Scientist: The target is the putative glutamine amidotransferase MTH_191 from Methanothermobacter thermautotrophicus: CGIAGVVYKDGKLHSVGADMTRMLHALQHRGPDSAGFAIYGGLGLEENDYLLNIEVKDKPGLLDMVKETVELVSPIGSDEVIPSVENHIIYRCRITLESFSQLKPLIMDIDSIDDVIVLNGSHSFEMIKDVGSVLEIADRYDTWSKKGTHAIGHTRFSTESIVDRYHAHPFQSYIIPDITVVHNGQITNYWKIREPLERKGHIFETNNDTECIVHYVADKLASGYSLEEALEQSVKDMDGPFSYIVGTPQGVGIAKDQLGLRPGVMAENDEVFAVASEEVSLREVMDTSEVEQISPGEVRVYEI

The starting binder is a nanobody: EVQLVESGGGLVQPGGSLRLSCAASGSIFSSYAMAWYRQAPGKGRELVAGISWGGSTNYADSVKGRFTISRDNAKNTLYLQMNSLRPEDTAVYYCAARIWTHSGYSDYWGQGTLVTVSS

The predicted pose of the binder on its target:
């Protein structure tokens, strides 16, 4: 598994989709399993608009049922259908909500339809995650053309039985807007982290330890921590070998476990900050003559 | 625009108690979190306690069990009840509010109130 992040410091639109595609492709060492992107800053949505990203089995009438469910809450603006593998389509649509708090309930209503899974809903970032190689996914979704201010991404080589779009990184929390996480490693005490969050009302969709991370970070942010403080506390509370990158509408954060057992490197110049599991990935977006290792227990935050 | 004004600081003996208040005013267009931070001389600012708009709380380990954060949404007021105070709690205490928007968050800060714990 590999993780990567890129941030353009000037806050302007850059080809971060192309950057992330090259970075993730450089991290794939064997036959592909899945890849995922969170691309921030490029959607250009109006204040109360959201992009829904929905996996729908390709069978008669099902997409119409999804649209009808959405239309009980919002007219559908622009939309598109992206053919995918395994007899599925990805349906994307722009909607308008009265408030952010309406988003998760709508997602849950759509999820209640058999053979339909909402991959995410968001305002400031585009989530792309699917099965296949980085290059296959890049062609399918045209990641090469996606612009933004920053992006995070994940690629997986897996020998495990669960290989599907929903369990791919990034993972997202809906407690506050547009928080995502990609992760390399294992949280060995994730059940102890998860239980208090569930008591606070966090809803977990999977048993994946990465979902635990995104809910933890979002909970700390919602409780008044800065991003740096949230990540610092996570390093103290979480056990196991891990490295993760969190994406927010304002930037990225990186954290590495106290023992520093997972690889991670970063580099920075006047225009760009980048982080990746391996140096070869950083070389795709900048000169790597001054590469830093991420130290054990290190936390670093770049906000635009 | 949110404006924050702290009060309740002062001199207190070890083992004593103080209650800090923070009056918040301004626009309430979105949900926001509130928090208390503190900064001792020569040290960086640290989170003491936070509370979400829905009432969920978090505490720094150094104050857990001794301090209680609360909010009164009808009065737009944040509180910090500080019990069993220690000399290491001496600091300027800042009220903060974090407002979440679609483009991220903005933090608003008060001017601070001094708490001194000494005999």
């Amino acid at each position: 598994c590999g993780i990567a992040g890129v941030v353009y410091k000037d806050g302007k639109l850059h080809s971060v989709g192309a950057d992330m595609t090259r970075m993730l492709h450089a991290l794939q060492h064997r036959g592909p399993d899945s890849a995922g992107f969170a691309i921030y800053g490029g959607l250009g949505l109006e204040e109360n608009d959201y992009l829904l990203n929905i996996e729908v089995k390709d069978k008669p009438g099902l997409l119409d049922m999804v649209k009808e469910t959405v239309e009980l809450v919002s007219p559908i603006g622009s939309d598109e259908v992206i053919p995918s593998v395994e007899n599925h389509i990805i349906y994307r649509c722009r909607i308008t909500l009265e408030s952010f708090s309406q988003l998760k309930p709508l997602i849950m209503d759509i999820d209640s339809i058999d053979d339909v899974i909402v991959l995410n809903g968001s305002h400031s970032f585009e989530m792309i995650k699917d099965v296949g190689s980085v290059l296959e996914i890049a062609d399918r979704y045209d990641t090469w053309s996606k612009k933004g201010t920053h992006a995070i991404g994940h690629t997986r080589f897996s020998t495990e039985s669960i290989v599907d779009r929903y369990h791919a990184h990034p993972f997202q929390s809906y407690i506050i807007p547009d928080i995502t996480v990609v992760h390399n490693g294992q949280i060995t005490n994730y059940w102890k982290i998860r239980e208090p969050l569930e008591r606070k009302g966090h809803i977990f969709e999977t048993n994946n330890d990465t979902e635990c991370i995104v809910h933890y970070v979002a909970d700390k942010l919602a409780s008044g921590y800065s991003l740096e403080e949230a990540l610092e506390q996570s390093v103290k509370d979480m056990d196991g070998p891990f490295s993760y990158i969190v994406g927010t509408p304002q930037g990225v954060g990186i954290a590495k476990d106290q023992l520093g057992l997972r690889p991670g490197v970063m580099a920075e110049n006047d225009e760009v900050f980048a982080v990746a599991s391996e140096e070869v990935s950083l070389r795709e977006v900048m000169d790597t003559s001054e590469v830093e290792q991420i130290s054990p227990g290190e936390v670093r935050v770049y906000e635009i | 625009e949110v404006q924050l004004v702290e009060s309740g600081g002062g001199l207190v003996q070890p083992g004593g108690s103080l209650r800090l208040s923070c009056a918040a005013s301004g626009s309430i267009f979105s949900s926001y979190a509130m928090a208390w931070y503190r900064q001792a001389p020569g040290k960086g600012r640290e989170l003491v306690a936070g509370i979400s708009w829905g009432g969920s709380t978090n505490y720094a380990d150094s104050v857990k069990g001794r301090f209680t954060i609360s909010r009164d949404n009808a009065k737009n007021t944040l509180y910090l009840q500080m019990n069993s105070l220690r000399p290491e709690d001496t600091a300027v205490y800042y009220c903060a509010a974090r407002i979440w928007t679609h483009s991220g968050y903005s933090d608003y800060w008060g001017q601070g109130t001094l708490v001194t714990v000494s005999s």

How does it sit on the target?

Colleague: It has no reliable placement. The structures and effects on binding all come from a prediction model, so they are plausible estimates rather than measurements. Numbering runs sequentially along each chain, with no antibody scheme. Every mutation is in the binder, and each candidate is built on and compared with the best design so far, the reference.

Scientist: What does p.Ser27Phe/p.Ile28Thr/p.Trp53Tyr do?

Colleague: The first two positions lie in the CDR1 loop and the third in CDR2, none with dependable contacts. The combination is predicted to be neutral. Placement stays uncertain, and the start remains the reference.

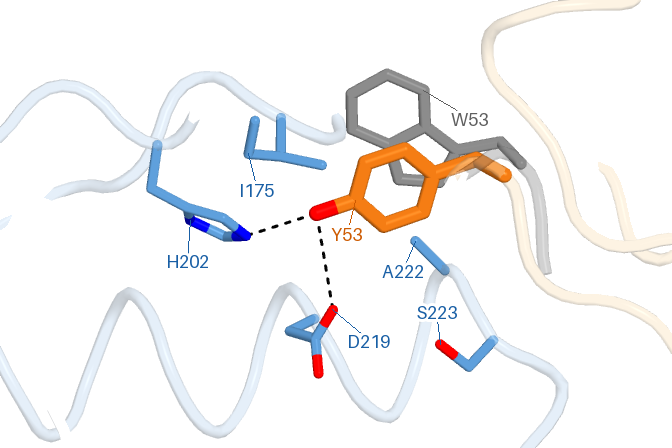
Position 53 in p.Trp53Tyr, old side chain gray and new orange, with the old binder overlaid on the new pose and target residues including Ile175, His202 and Ala222 in blue. Throughout, dashed lines are the polar contacts of just the one model drawn; the text counts only contacts that most of the models share.

Scientist: And p.Ala33Val/p.Asn58Asp/p.Asp107Gln?

Colleague: That changes one residue in each CDR, again without known partners. Predicted binding is just as poor. Adding a negative charge to CDR2 while removing one from CDR3 yields no settled pose here, so nothing is kept.

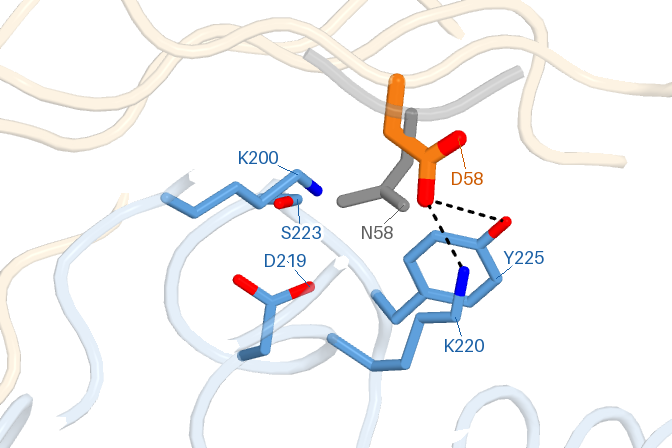
The p.Asn58Asp site with target Lys200, Asp219, Lys220, Ser223 and Tyr225.

Scientist: What about p.Trp53Ser/p.Tyr105Trp?

Colleague: It removes a ring from CDR2 and enlarges one in CDR3, neither with assignable contacts. The calculation is indifferent. The binder still lacks a convincing site, and the reference stands.

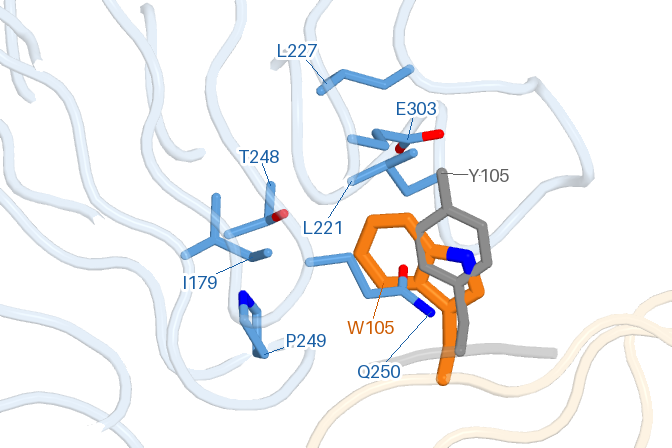
The p.Tyr105Trp site with target residues including Leu221, Leu227, Pro249 and Gln250.

Scientist: How does p.Ile28Thr/p.Asn58Asp/p.Ser106Thr fare?

Colleague: These residues, one per CDR, have no established partners beforehand. Predicted binding is far stronger, and this candidate becomes the reference.

A defined pose appears. Binder Asp58 forms salt bridges with target Lys200 and Lys220, and both hydrogen-bonds to and rests against target Tyr225. The lysines plausibly make a carboxylate welcome despite the nearby negative charge of target Asp219. Neither new threonine makes a lasting contact. Yet Asp58 also appears in an earlier candidate that gains nothing, so the credit belongs to the combination.

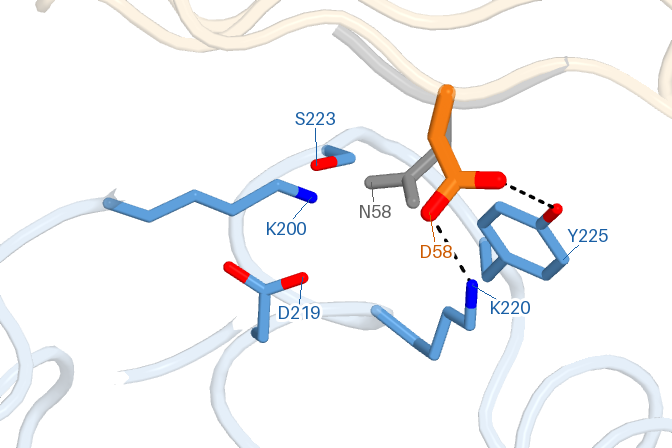
The p.Asn58Asp mutation beside target Lys200, Asp219, Lys220, Ser223 and Tyr225.

Scientist: From there, what happens with p.Ser27Phe/p.Trp53Ser/p.Ala96Thr?

Colleague: Binder Trp53 grazes target Ile175, Ile176 and Ala222, while binder Ser27 and Ala96, at the base of CDR3, have no regular partners. The set is strongly disfavored by the calculation and is dropped. The pose becomes unreliable. So little direct contact is at stake that altered loop shape is a possible cause, but the contacts don't settle it.

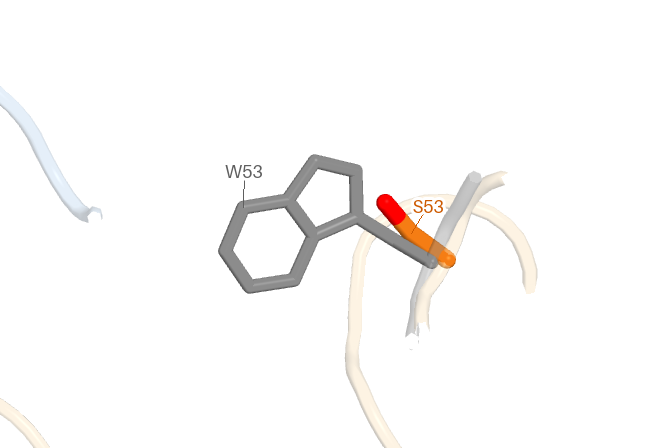
The p.Trp53Ser site, with the old binder overlaid on the new pose and no target residue near enough to draw.

Scientist: What about p.Trp100Met/p.Thr101Tyr/p.His102Met, all in CDR3?

Colleague: Binder Trp100 lies against target Ile176, Pro177 and Leu221, and binder Thr101 brushes that proline. Binder His102 nestles among target Glu47, Asn48, Tyr50, Ser99 and His123, hydrogen-bonding to Asn48 and Tyr50. Predicted binding is probably weaker, so the reference holds.

Of the tryptophan's partners, binder Met100 keeps only Ile176, and binder Tyr101 still just brushes the proline. Binder Met102 meets target Tyr50, Phe100, His123 and Pro177 but makes no hydrogen bonds. Elsewhere, binder Trp53 settles against target Ile176, and binder Ser56 and Tyr105 gain hydrogen bonds to target Lys200 and Gln250 respectively, while binder Asp58 loses its bridge to that lysine. Flexible methionines may be poor substitutes for a broad indole and a polar imidazole, though no mutation is isolated.

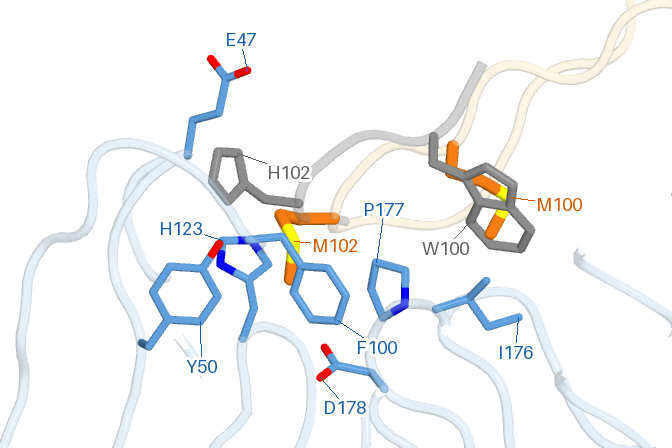
The p.Trp100Met/p.His102Met sites with target residues including Tyr50, Phe100, His123, Ile176 and Pro177.

Scientist: And p.Ser27Phe/p.Trp53Tyr/p.Thr106Ser?

Colleague: Of these, only Trp53 reaches the target, lightly, at Ile175, Ile176 and Ala222. The candidate is predicted to be highly deleterious and is set aside. No trustworthy pose survives, even with an aromatic ring retained at position 53. The contacts offer no clear explanation.

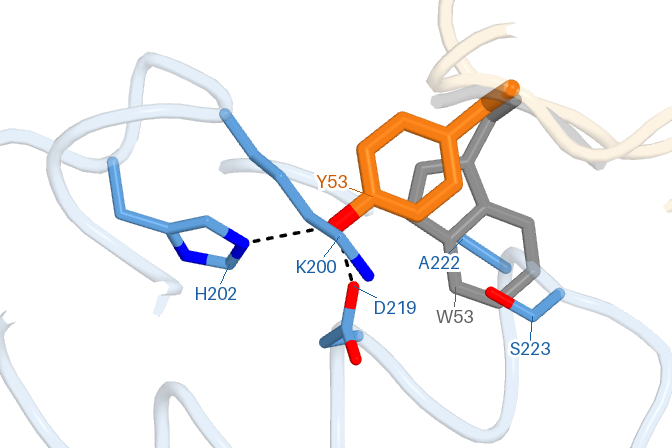
The p.Trp53Tyr site, with the old binder overlaid on the new pose, near target residues including Lys200, His202 and Ala222.

Scientist: What comes of p.Gly50Leu/p.Arg98Thr/p.Trp100Phe/p.His102Thr?

Colleague: Binder Gly50, in CDR2, skims target Ser223. Binder Arg98, in CDR3, hydrogen-bonds to the backbone of target Leu221 and Tyr225 and leans on Gly224. Binder Trp100 and His102 occupy their patches around target Ile176 and Tyr50. Predicted binding is far weaker, and the reference is unchanged.

The binder no longer has a definite placement. Three contacting side chains shrink together, and leucine may crowd a spot where glycine fits. Any of these could contribute.

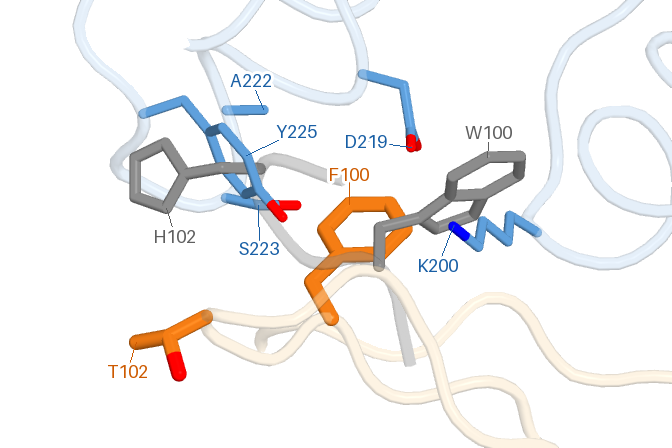
The p.Trp100Phe/p.His102Thr sites, with the old binder overlaid on the new pose, near target residues including Lys200, Asp219 and Tyr225.

Scientist: How about p.Ser27Phe/p.Trp53Ser/p.Thr106Ser?

Colleague: Again the only contact involved is the light touch of binder Trp53 on target Ile175, Ile176 and Ala222. The calculation heavily disfavors this candidate, and it is not kept. The pose turns uncertain, a larger effect than those slight contacts explain.

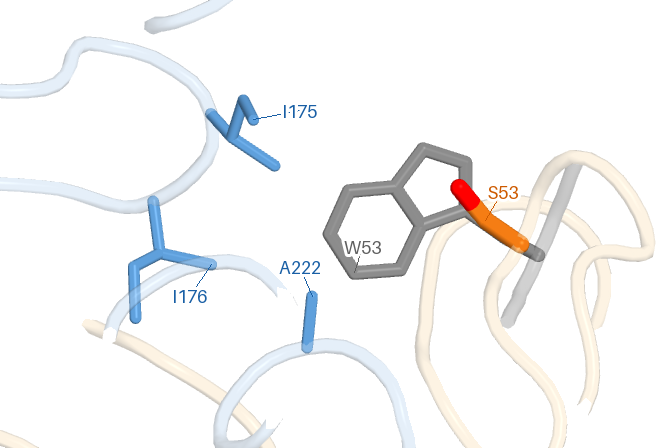
The p.Trp53Ser site with target Ile175, Ile176 and Ala222.

Scientist: And p.Ser27Phe/p.Trp53Ser/p.Ser56Asn/p.Ala96Val/p.Asp107Gln?

Colleague: Binder Trp53 has those same glancing contacts, and binder Ser56, also in CDR2, just reaches target Lys200 and Ser223. The other three have no consistent partners. This set is predicted to be beneficial, and all five mutations enter the reference.

Binder Ser53 grazes only target Ala222, binder Asn56 keeps its predecessor's light contacts, and the rest stay unengaged. Elsewhere, binder Ile51 gains a backbone-to-backbone hydrogen bond with target Ser223. Binder Arg98 trades its bond to the target backbone at Leu221 for one at Gly224, and now leans on Ser226 instead of that glycine. Binder Tyr37 loses its own bond to the glycine.

A subtle reseating may explain the gain. Since Phe27 and Ser53 also occur together in two strongly disfavored candidates, their effect seems to depend on the accompanying mutations.

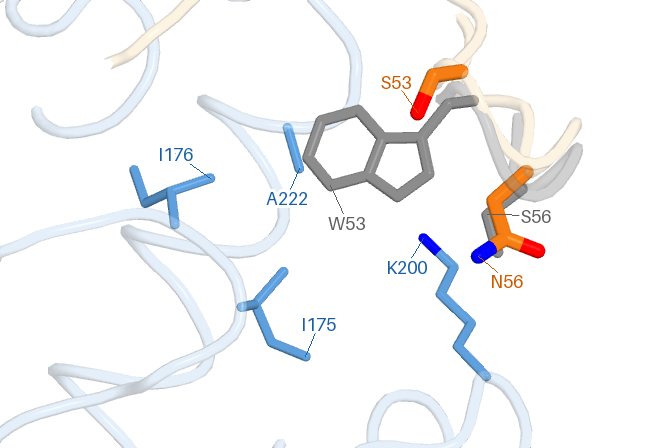
The p.Trp53Ser/p.Ser56Asn sites with target Ile175, Ile176, Lys200 and Ala222.

Scientist: What does p.Ala35Ser/p.Ser53Thr/p.Gly54Ser/p.Thr106Ser do?

Colleague: Binder Ala35, in CDR1, skims target Gly224, and binder Ser53 skims target Ala222. Binder Gly54, in CDR2, and Thr106 make no persistent contact. Predicted binding is stronger, making this the reference.

The new residues repeat that contact pattern, and binder Arg98 loses a salt bridge with target Glu229, so the contacts don't account for the improvement. Serine returns at position 106, which suggests threonine is not essential there.

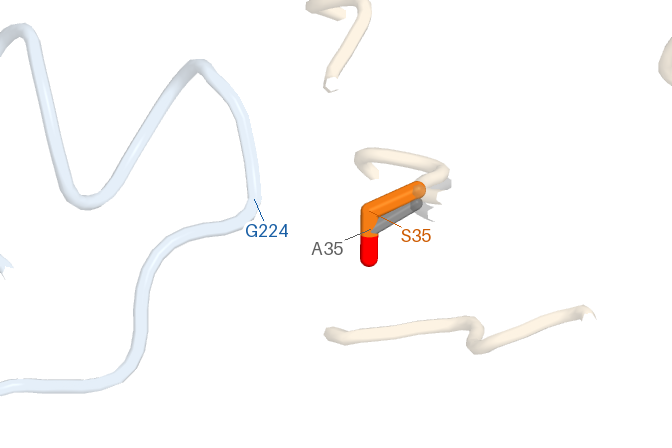
The p.Ala35Ser site with target Gly224.

Scientist: What about p.Ser31Asp/p.Ser54Gly?

Colleague: Neither serine, in CDR1 and CDR2 respectively, holds onto the target. The pair is predicted to be roughly neutral and is not adopted. The replacements find no partners either. Binder Asn56 gains a hydrogen bond to the backbone of target Lys200 and binder His102 presses against target Glu47, while the bond between binder Ile51 and target Ser223 disappears. These shifts may cancel out.

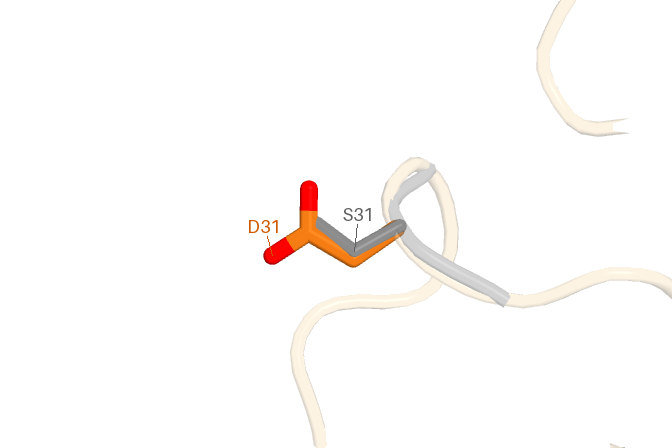
The p.Ser31Asp site, with no target residue near enough to draw.

Scientist: And p.Ser54Gly alone?

Colleague: Binder Ser54 has no stable target partner. Predicted binding is about the same, so the reference keeps serine. Glycine makes no contact either. Binder Ile51 again loses its backbone bond. Binder His102 exchanges hydrogen bonds with target Glu47 and Ser124 for one with Tyr50, plus contact with target Phe100 and Pro177. The histidine appears to have several comparable ways of sitting in that patch.

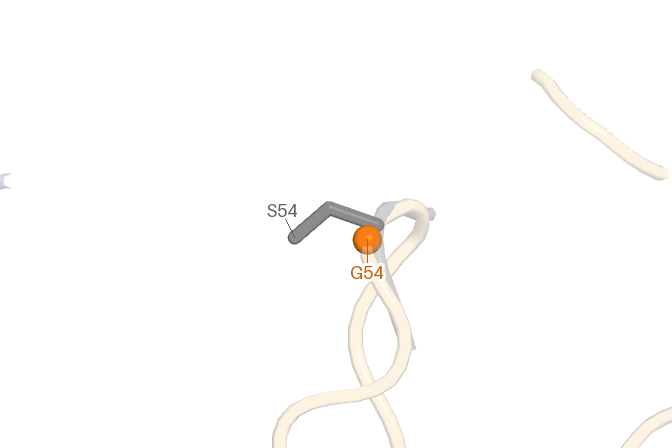
The p.Ser54Gly site, with no target residue within drawing range.

Scientist: How does p.Ser54Gly/p.Ile99Tyr fare?

Colleague: Binder Ile99 lies in CDR3 between two contacting residues but, like Ser54, does not steadily meet the target. The pair is slightly disfavored by the calculation, and the reference stays. Neither new residue engages the target. Because the glycine alone is neutral, the tyrosine is the likelier cause, perhaps through its bulk disturbing the loop.

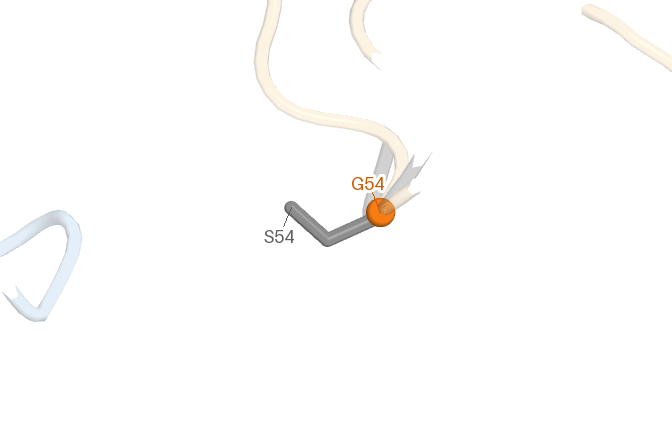
The p.Ser54Gly site in this candidate, with no target residue close enough to show.

Scientist: Which design is best overall?

Colleague: The one carrying p.Ser27Phe/p.Ile28Thr/p.Ala35Ser/p.Trp53Thr/p.Gly54Ser/p.Ser56Asn/p.Asn58Asp/p.Ala96Val/p.Asp107Gln. Its predicted binding is far stronger than the start's, though confidence in the interface is only moderate.

Its sequence is: EVQLVESGGGLVQPGGSLRLSCAASGFTFSSYAMSWYRQAPGKGRELVAGISTSGNTDYADSVKGRFTISRDNAKNTLYLQMNSLRPEDTAVYYCVARIWTHSGYSQYWGQGTLVTVSS

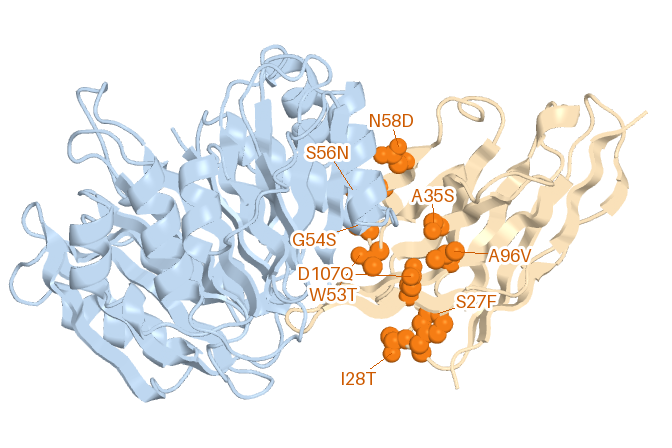
The whole final complex, with the target pale blue, the binder pale orange and side chains that differ from the start as orange spheres.

Scientist: So what does this target want from a binder?

Colleague: The predictions favor a grip on the target stretch from Lys220 to Glu229. An acidic residue at binder position 58 pairs with target Lys220 and hydrogen-bonds to Tyr225, a tyrosine that binder Arg98 and hydrophobic framework Leu47 also lie against. That long arginine and the backbone of binder Ile51 bond to the target's main chain. Binder framework Tyr37 bonds to target Glu229, and binder Asn56 rests on target Lys200.

In CDR3, they favor a large aromatic at binder position 100 against target Ile176 and Leu221, and a hydrogen-bonding ring at binder position 102 beside target Tyr50 and His123. Binder Tyr105 adds contact with target Gln250.

They argue against replacing several of the CDR3 contact residues at once with smaller or more flexible ones, and mildly against tyrosine at binder position 99. Binder positions 31 and 54 tolerate the substitutions seen. Most of these preferences rest on grouped mutations, and sets that hardly touch the target can still make or break the predicted pose, so each combination needs judging as a whole.